The binder covered a surface of acylphosphatase from Bacteroidota where a helix lies beside a β-strand. The helix offered a mix of charged, polar and oily side chains, while the strand offered a backbone edge available for pairing. Every structure and binding outcome described here was predicted by computation, and none was measured in an assay.

Target sequence: MNSLTRAGITVSGRVQGVGFRMWVKHQARSLDLSGFVRNCPDGSVYVEAEGGKEHVMQLISLCSTGPERSQVVDISYSFMPPTGTPEFIIR

The binder was a nanobody (VHH) of 121 residues, which began as: QVQLVESGGGLVQAGGSLRLSCTASGYTDDGIITAWYRQAPGKERELVAAIIWDNSTFYADSVKGRFTISRDNTKNTVSLQMDSLKPEDTAVYYCNALVGEGGSQRFRVFWGQGTQVTVSS

Folding the sequences together gives this model.
């Protein structure tokens, strides 16, 4: 049974201005995930990722690390209906 | 104040086995993901294995078939059984957990201090 999973993920901490969005795009593409990543006005980073459940959950775990200069404090996520997005982009 | 304590590292000959344990203290809610990462000298920290709240697991390709992650909720412990160890598995192994703050969808990120695993040829 083929199933797509889509999650919205908010990453909080020292995560803007440290290369986090580029890092997320690299990780997501290597996991064959589509979606996007963007900075939020409150200083957090928001990610939507879509693909196989295992790869979506791997990306959530990887967001705990981030690039070397980042410090991740909190992560929140929720699942949402898949959209069939073909690429992973930075917004 | 959640603390993650790793144990079980050490020196072992290639082909041998070790069992790492990660015990959470100070907070009793299950994490949504508990994972083992490792970092070898000169390399970036890499995901090795993870277990989520529904007991689904995933593993890095380099360790599939050799490593097994498991959870014992009665002891608040997640273990990594490492069999058929190779010199390439030499690294500091870190426990990582995303732990819920009751009543919210927000999860705090915790890291252990790390435990050394050394595999001699």
């Amino acid at each position: 049974m083929n199933s797509l999973t889509r999650a919205g993920i908010t990453v909080s901490g020292r995560v803007q201005g440290v290369g986090f969005r580029m890092w997320v795009k690299h990780q997501a593409r290597s996991l064959d995930l589509s979606g996007f990543v963007r900075n939020c006005p409150d200083g957090s980073v928001y990610v939507e990722a879509e693909g196989g459940k295992e790869h979506v959950m791997q990306l959530i775990s990887l967001c705990s690390t981030g690039p070397e200069r980042s410090q991740v404090v909190d992560i929140s996520y929720s699942f949402m209906p898949p959209t069939g997005t073909p690429e992973f982009i930075i917004r | 104040q959640v603390q993650l304590v790793e144990s079980g590292g050490g020196l072992v000959q290639a082909g041998g086995s070790l069992r790492l344990s990660c015990t959470a203290s100070g907070y009793t809610d299950d994490g949504i993901i508990t994972a083992w990462y490792r970092q070898a000298p000169g390399k970036e920290r890499e995901l090795v294995a993870a277990i989520i709240w529904d007991n689904s697991t995933f593993y890095a390709d380099s360790v599939k078939g050799r490593f097994t992650i498991s959870r014992d909720n009665t002891k608040n412990t997640v273990s990594l059984q490492m069999d058929s160890l190779k010199p390439e598995d030499t690294a500091v192994y870190y426990c990582n957990a995303l732990v819920g703050e009751g009543g919210s969808q927000r999860f705090r990120v915790f890291w252990g201090q790390g435990t050394q695993v050394t595999v001699s040829s």

Residues are numbered sequentially along each chain, not by an antibody scheme. In the starting model, CDR3 ran along the strand, with the binder's Phe107 and Val109 making backbone hydrogen bonds to the target's Ile75 and Val73. CDR1, CDR2 and the framework residues Tyr37, Leu47 and Trp111 lay over the helix, where the binder's Asp54 formed a salt bridge with the target's Lys53. Each variant was made from the incumbent, the best design so far, and compared with it.

The first variant was Phe58Lys, in CDR2, where the phenyl ring had rested on Gln58 of the target helix. The predicted effect was negative, and the starting design remained the incumbent. The lysine made a salt bridge with the target's Glu54, and some new contacts appeared along CDR3. However, the binder's Tyr37 lost its hydrogen bonds to the target's Ser61, and its Ile52 came away from the target's Met57. The new charge pair probably did not pay for the poorer fit along the helix.

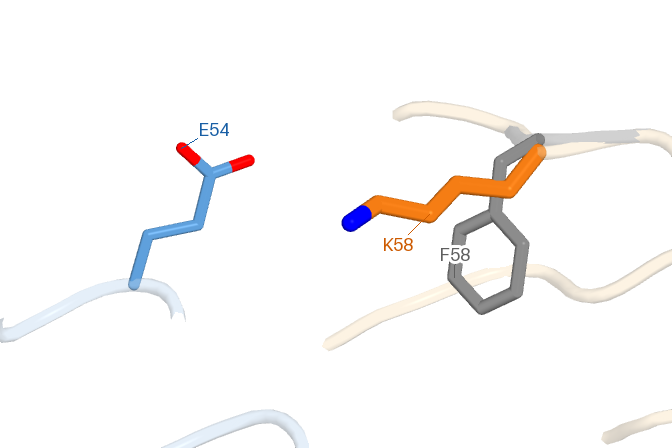
Phe58Lys is shown near target Glu54, with the old binder laid onto the new pose, the old side chain in gray, the new one in orange and the target in blue. These views use one predicted model apiece and draw its polar contacts as dashes; some don't hold up in repeat predictions, and the text doesn't count them.

Phe107Val changed the CDR3 residue whose backbone paired with the target's Ile75 and whose ring lay against the target's Tyr77. By the model, this variant was less likely to bind. Valine kept those contacts and also touched the Ile75 side chain. Despite some gains on the helix, the binder's Leu98 left Ile75, and its Val109 lost the backbone bond to the target's Val73. A side chain that branches so close to the backbone may have crowded the strand pairing.

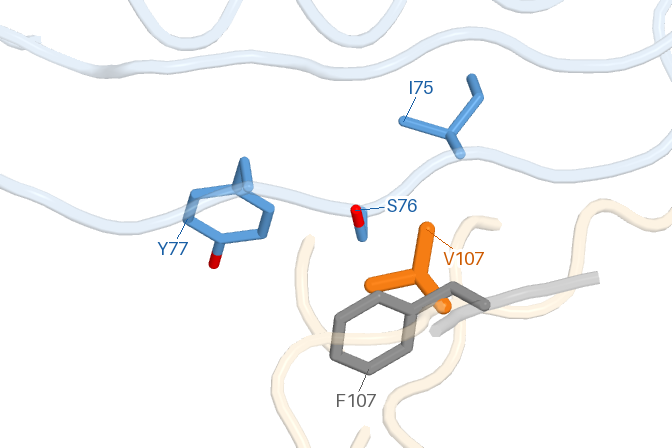
Phe107Val is shown with target Ile75, Ser76 and Tyr77.

Ile33Tyr + Phe58Gln altered a CDR1 isoleucine that touched the target's Met57 and Ile60, together with the ring over the target's Gln58. The pair was predicted to be tolerated, without a gain, so it was not carried forward. The binder shifted on the target: its Tyr33 reached Met57 but not Ile60, and its new glutamine lay against the target's Glu54 and hydrogen-bonded to the target's Gln58. The binder's Tyr37 gave up its hydrogen bonds to the target's Ser61, so gains and losses may have cancelled.

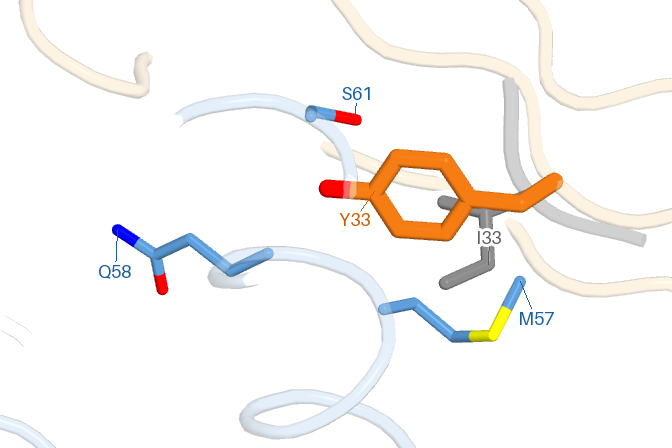
Ile33Tyr is shown with target Met57, Gln58 and Ser61, the old binder laid onto the new pose.

Phe58Ile + Phe107Trp replaced the rings that met the target's Gln58 and Tyr77, respectively. The combination was predicted to be damaging. Isoleucine touched the target's Met57 as well as Gln58, and tryptophan preserved both the backbone pairing and the contact with Tyr77. At the target's Ser64, the binder lost a contact from Trp111 and gained a hydrogen bond from Asn96. These modest changes did not explain the result, and neither edit could be singled out.

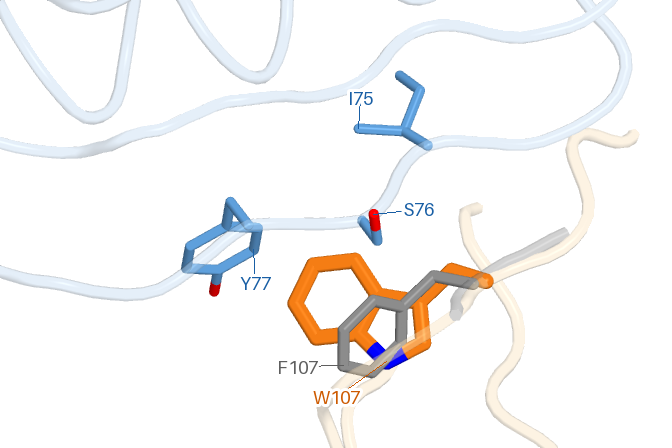
Phe107Trp is shown beside target Ile75, Ser76 and Tyr77.

Phe58Tyr + Phe107Val changed the same rings over the target's Gln58 and Tyr77. Its predicted effect was negative. Tyrosine sat on Gln58 much as phenylalanine had, while the binder's Leu98 again left the target's Ile75 and its Val109 again lost the backbone bond to the target's Val73. Because Phe107Val alone had produced those same losses, the valine was the likelier cause.

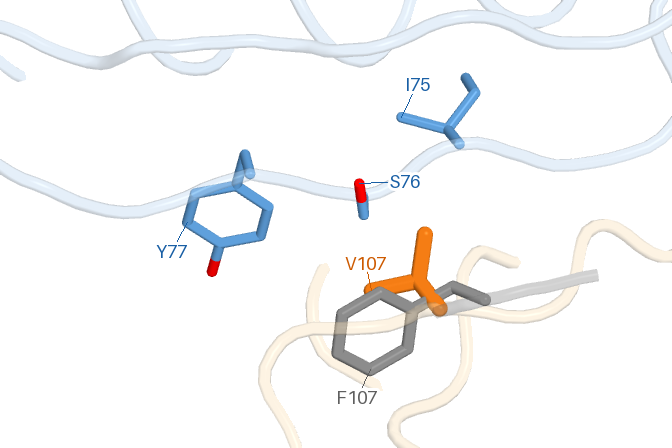
Phe107Val, from the paired edit, is shown with target Ile75, Ser76 and Tyr77.

Asn96Tyr + Phe107Met lay wholly in CDR3. The asparagine had only grazed the target's Ser61 and Ser64, and the phenylalanine had engaged the target's Ile75 and Tyr77. The model made this variant far less likely to bind. It could not place the binder reliably, so there were no new contacts to interpret. A tyrosine may have been too bulky so close to the helix, but its effect could not be separated from that of the methionine.

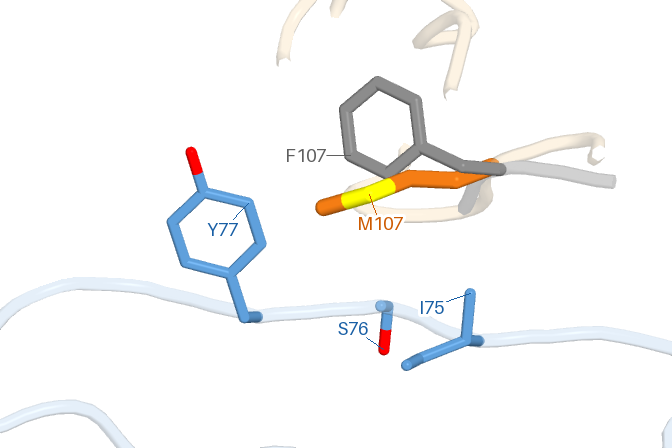
Phe107Met is shown with target Ile75, Ser76 and Tyr77.

Arg106Leu removed a positive charge from CDR3, where the arginine had leaned on the target's Asp74. The predicted effect was neutral, and the incumbent kept its arginine. Leucine leaned on Asp74 too, with no change elsewhere. The arginine had made no salt bridge there, which suggested that its charge contributed little despite the acidic neighbor.

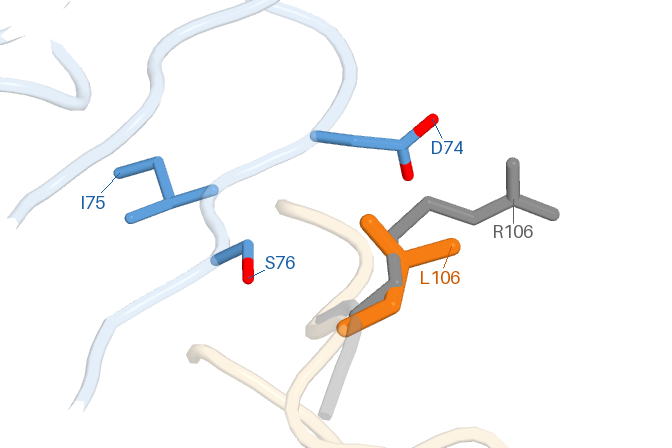
Arg106Leu is shown beside target Asp74, Ile75 and Ser76.

Leu98Glu put a carboxylate in place of the CDR3 leucine that sat against the target's Ile75. This was predicted to be severely damaging, and no dependable pose emerged. The likely reason was the cost of stripping water from a charged group and setting it against a hydrocarbon side chain that cannot replace the lost hydrogen bonds.

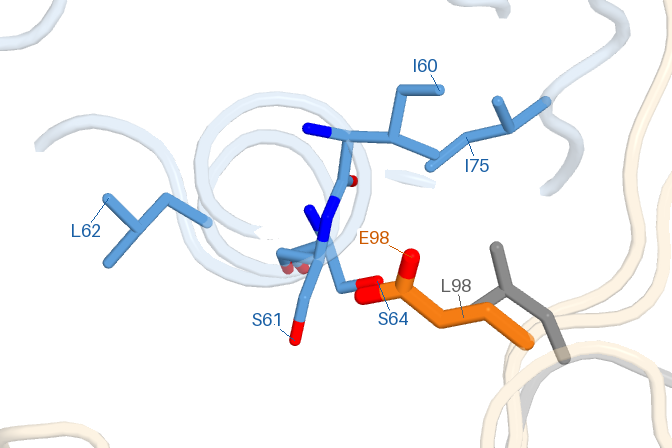
Leu98Glu, laid onto the earlier design's pose, is shown among target Ile60, Ser61, Leu62, Ser64 and Ile75.

Leu98Pro replaced the same leucine opposite the target's Ile75. The predicted effect was strongly negative, and the binder's placement was again uncertain. Proline is nonpolar, but it has less reach than leucine, lacks a backbone NH and restricts the chain. It may have both removed the contact and distorted the base of CDR3.

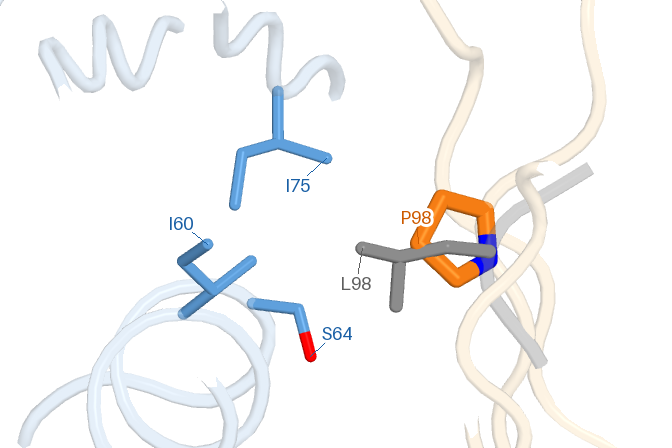
Leu98Pro is shown with target Ile60, Ser64 and Ile75.

Ile52Phe enlarged a CDR2 side chain that rested on the target's Met57. By the model, this variant was more likely to bind, and it became the incumbent. The ring stayed on Met57. Elsewhere, the binder's Asn96 gained a hydrogen bond to the target's Ser64, its Trp111 left that serine, and its Tyr37 lost the bond to the side chain of the target's Ser61. Methionine often sits well against an aromatic face, which may have accounted for the gain.

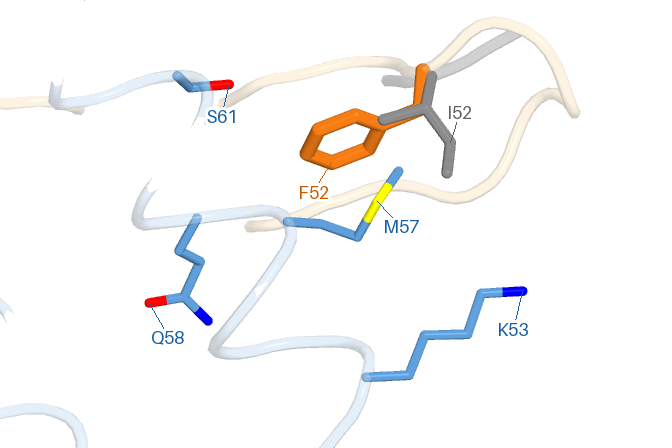
Ile52Phe is shown with target Lys53, Met57, Gln58 and Ser61.

Val109Thr, made on the new incumbent, exchanged a methyl group for a hydroxyl in CDR3. The valine had nestled among the target's Ser64, Val73 and Ile75 while pairing with the Val73 backbone. The predicted effect was large and negative, and the model found no convincing arrangement of the complex. Since threonine has nearly the shape of valine, polarity was the probable cause: the hydroxyl would have been shut away from water in a largely nonpolar spot.

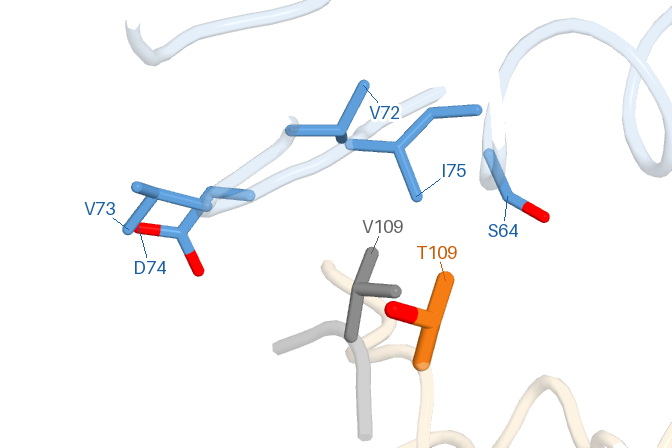
Val109Thr is shown among target Ser64, Val72, Val73, Asp74 and Ile75.

Phe58Val + Phe107Gln exchanged the rings on the target's Gln58 and Tyr77 for a small hydrophobic side chain and an amide. The pair was predicted to be advantageous and joined Phe52 in the incumbent. Valine touched the target's Glu54 and Gln58, while glutamine kept the backbone bond to the target's Ile75 and lay against Tyr77. The binder's Tyr37 regained its bond to the side chain of the target's Ser61, and its Glu101 no longer sat close to the target's Asp74. Relief of that charge repulsion may have helped, though neither edit could be credited alone.

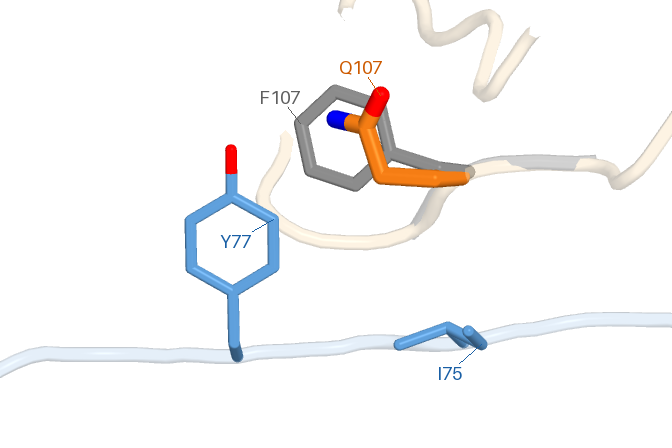
Phe107Gln is shown beside target Ile75 and Tyr77.

Thr34Met + Gln107Ile changed a CDR1 threonine with no consistent target contact, along with the glutamine that now met the target's Ile75 and Tyr77. This variant was far less likely to bind, by the model, and gave no trustworthy pose. Isoleucine branches at the β-carbon, as valine does, so the result fitted the earlier trouble at binder position 107. The methionine could equally have disturbed the nanobody's own packing.

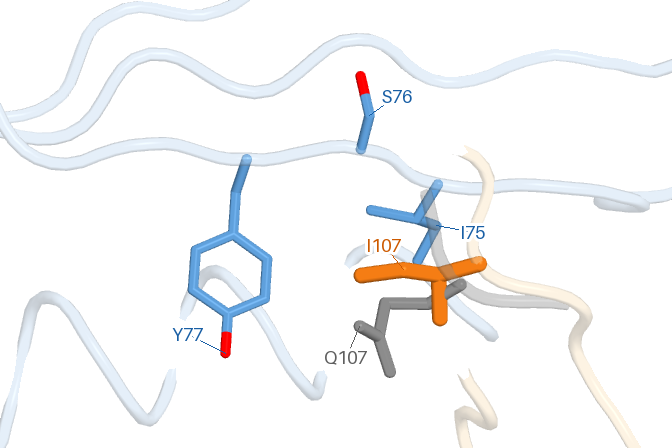
Gln107Ile is shown with target Ile75, Ser76 and Tyr77.

Phe52Tyr added a hydroxyl to the CDR2 ring lying on the target's Met57. The predicted effect was positive, and the variant took over as the incumbent. Tyrosine kept the ring contact and hydrogen-bonded to the Met57 backbone and to the target's Ser61, while the binder's Tyr37 gave up its bond to that serine's side chain. The binder's Arg108 also formed a salt bridge with the target's Asp74. The tyrosine probably suited this stretch of helix because it met oily and polar groups together.

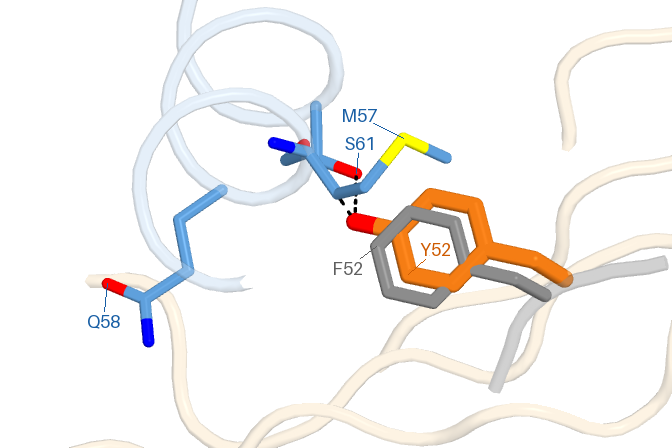
Phe52Tyr is shown with target Met57, Gln58 and Ser61.

Ile33Val shortened the CDR1 side chain, which in this incumbent touched the target's Tyr77. The edit was predicted to be damaging and was not kept. Valine only brushed Tyr77 and the target's Ser61, and a salt bridge between the binder's framework Lys64 and the target's Glu54 disappeared. Isoleucine's extra carbon seemed to provide the reach needed to fill this space.

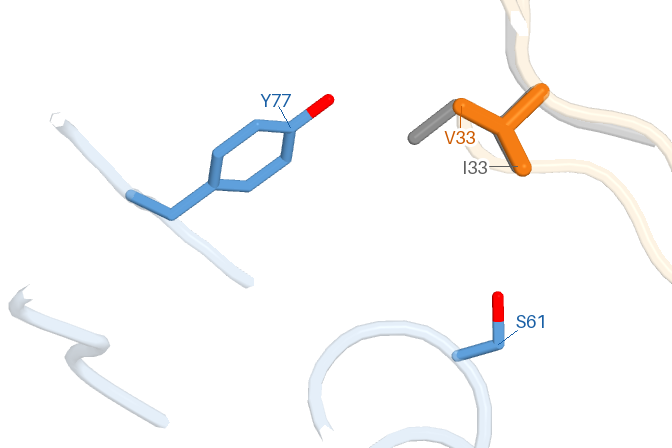
Ile33Val is shown with target Ser61 and Tyr77.

Leu98Asn put a neutral amide of similar size in place of the CDR3 leucine against the target's Ile75. By the model, binding became much less likely. The asparagine hydrogen-bonded to the target's Ser64 and no longer touched Ile75, while the binder's Gln107 gained a hydrogen bond to the target's Tyr77. The added bonds apparently could not replace the hydrophobic contact, an inference that also fitted the glutamate and proline variants.

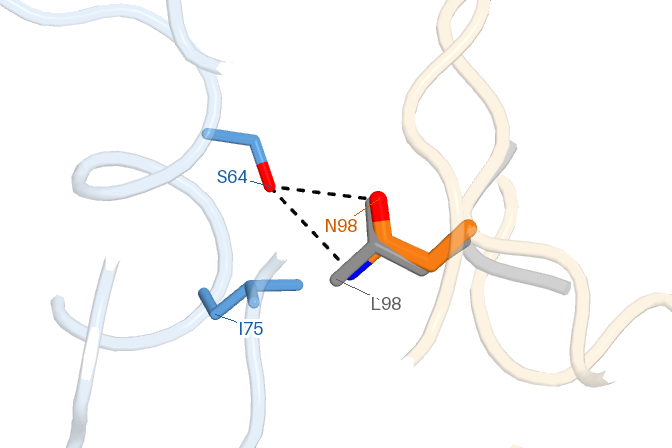
Leu98Asn is shown with target Ser64 and Ile75.

Trp53Leu replaced a CDR2 indole that spanned the target's Met57, Tyr77 and Phe79. It was predicted to be tolerated, leaving the incumbent unchanged. Leucine made no lasting contact with the target, and the binder's Leu98 also lost touch with the target's Ile75. The contacts did not explain why this cost so little, and they cautioned against attributing the value of Leu98 solely to its contact with Ile75.

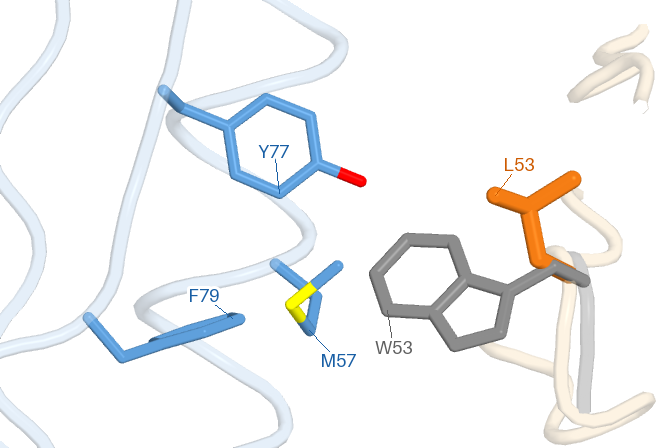
Trp53Leu is shown with target Met57, Tyr77 and Phe79.

The best design overall carried Ile52Tyr + Phe58Val + Phe107Gln. By the model, it was far more likely to bind than the starting nanobody, and its interface was predicted with confidence.

Final sequence: QVQLVESGGGLVQAGGSLRLSCTASGYTDDGIITAWYRQAPGKERELVAAIYWDNSTVYADSVKGRFTISRDNTKNTVSLQMDSLKPEDTAVYYCNALVGEGGSQRQRVFWGQGTQVTVSS

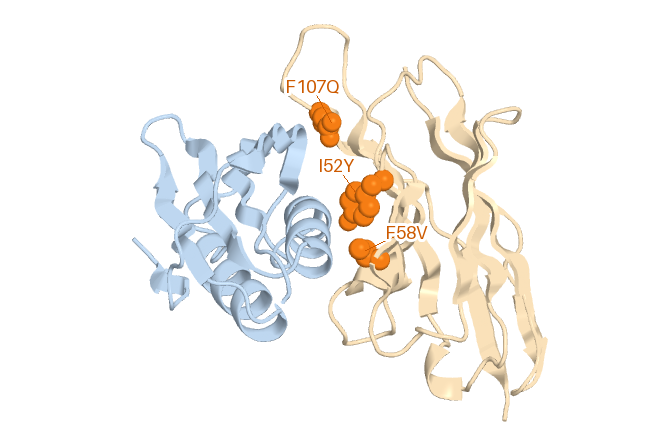
The whole final complex is shown with the target in pale blue, the binder in pale orange and the side chains that differ from the start as orange spheres.

On the strand, the predictions favored a binder that paired its backbone with the target's Val73 and Ile75 and supported that pairing with nonpolar side chains. The binder's Leu98 and Val109 were the least forgiving: glutamate, asparagine or proline at 98, and even threonine at 109, brought large predicted losses. Binder position 107 did not require a ring and did best as glutamine, in combination with valine at 58, whereas every variant with a β-branched residue at 107 fared worse.

On the helix, the predictions favored an aromatic residue at binder position 52, preferably a tyrosine able to cover the target's Met57 and hydrogen-bond to its Ser61. Binder position 33 did better with the reach of isoleucine than with valine, while positions 53 and 106 each accepted leucine. The final model had salt bridges from the binder's Asp54, Lys64 and Arg108 to the target's Lys53, Glu54 and Asp74, respectively, though none of those binder residues was edited. The trade to avoid, by these predictions, was gaining a salt bridge or hydrogen bond at the expense of the existing fit, as happened with lysine at binder position 58 and asparagine at 98.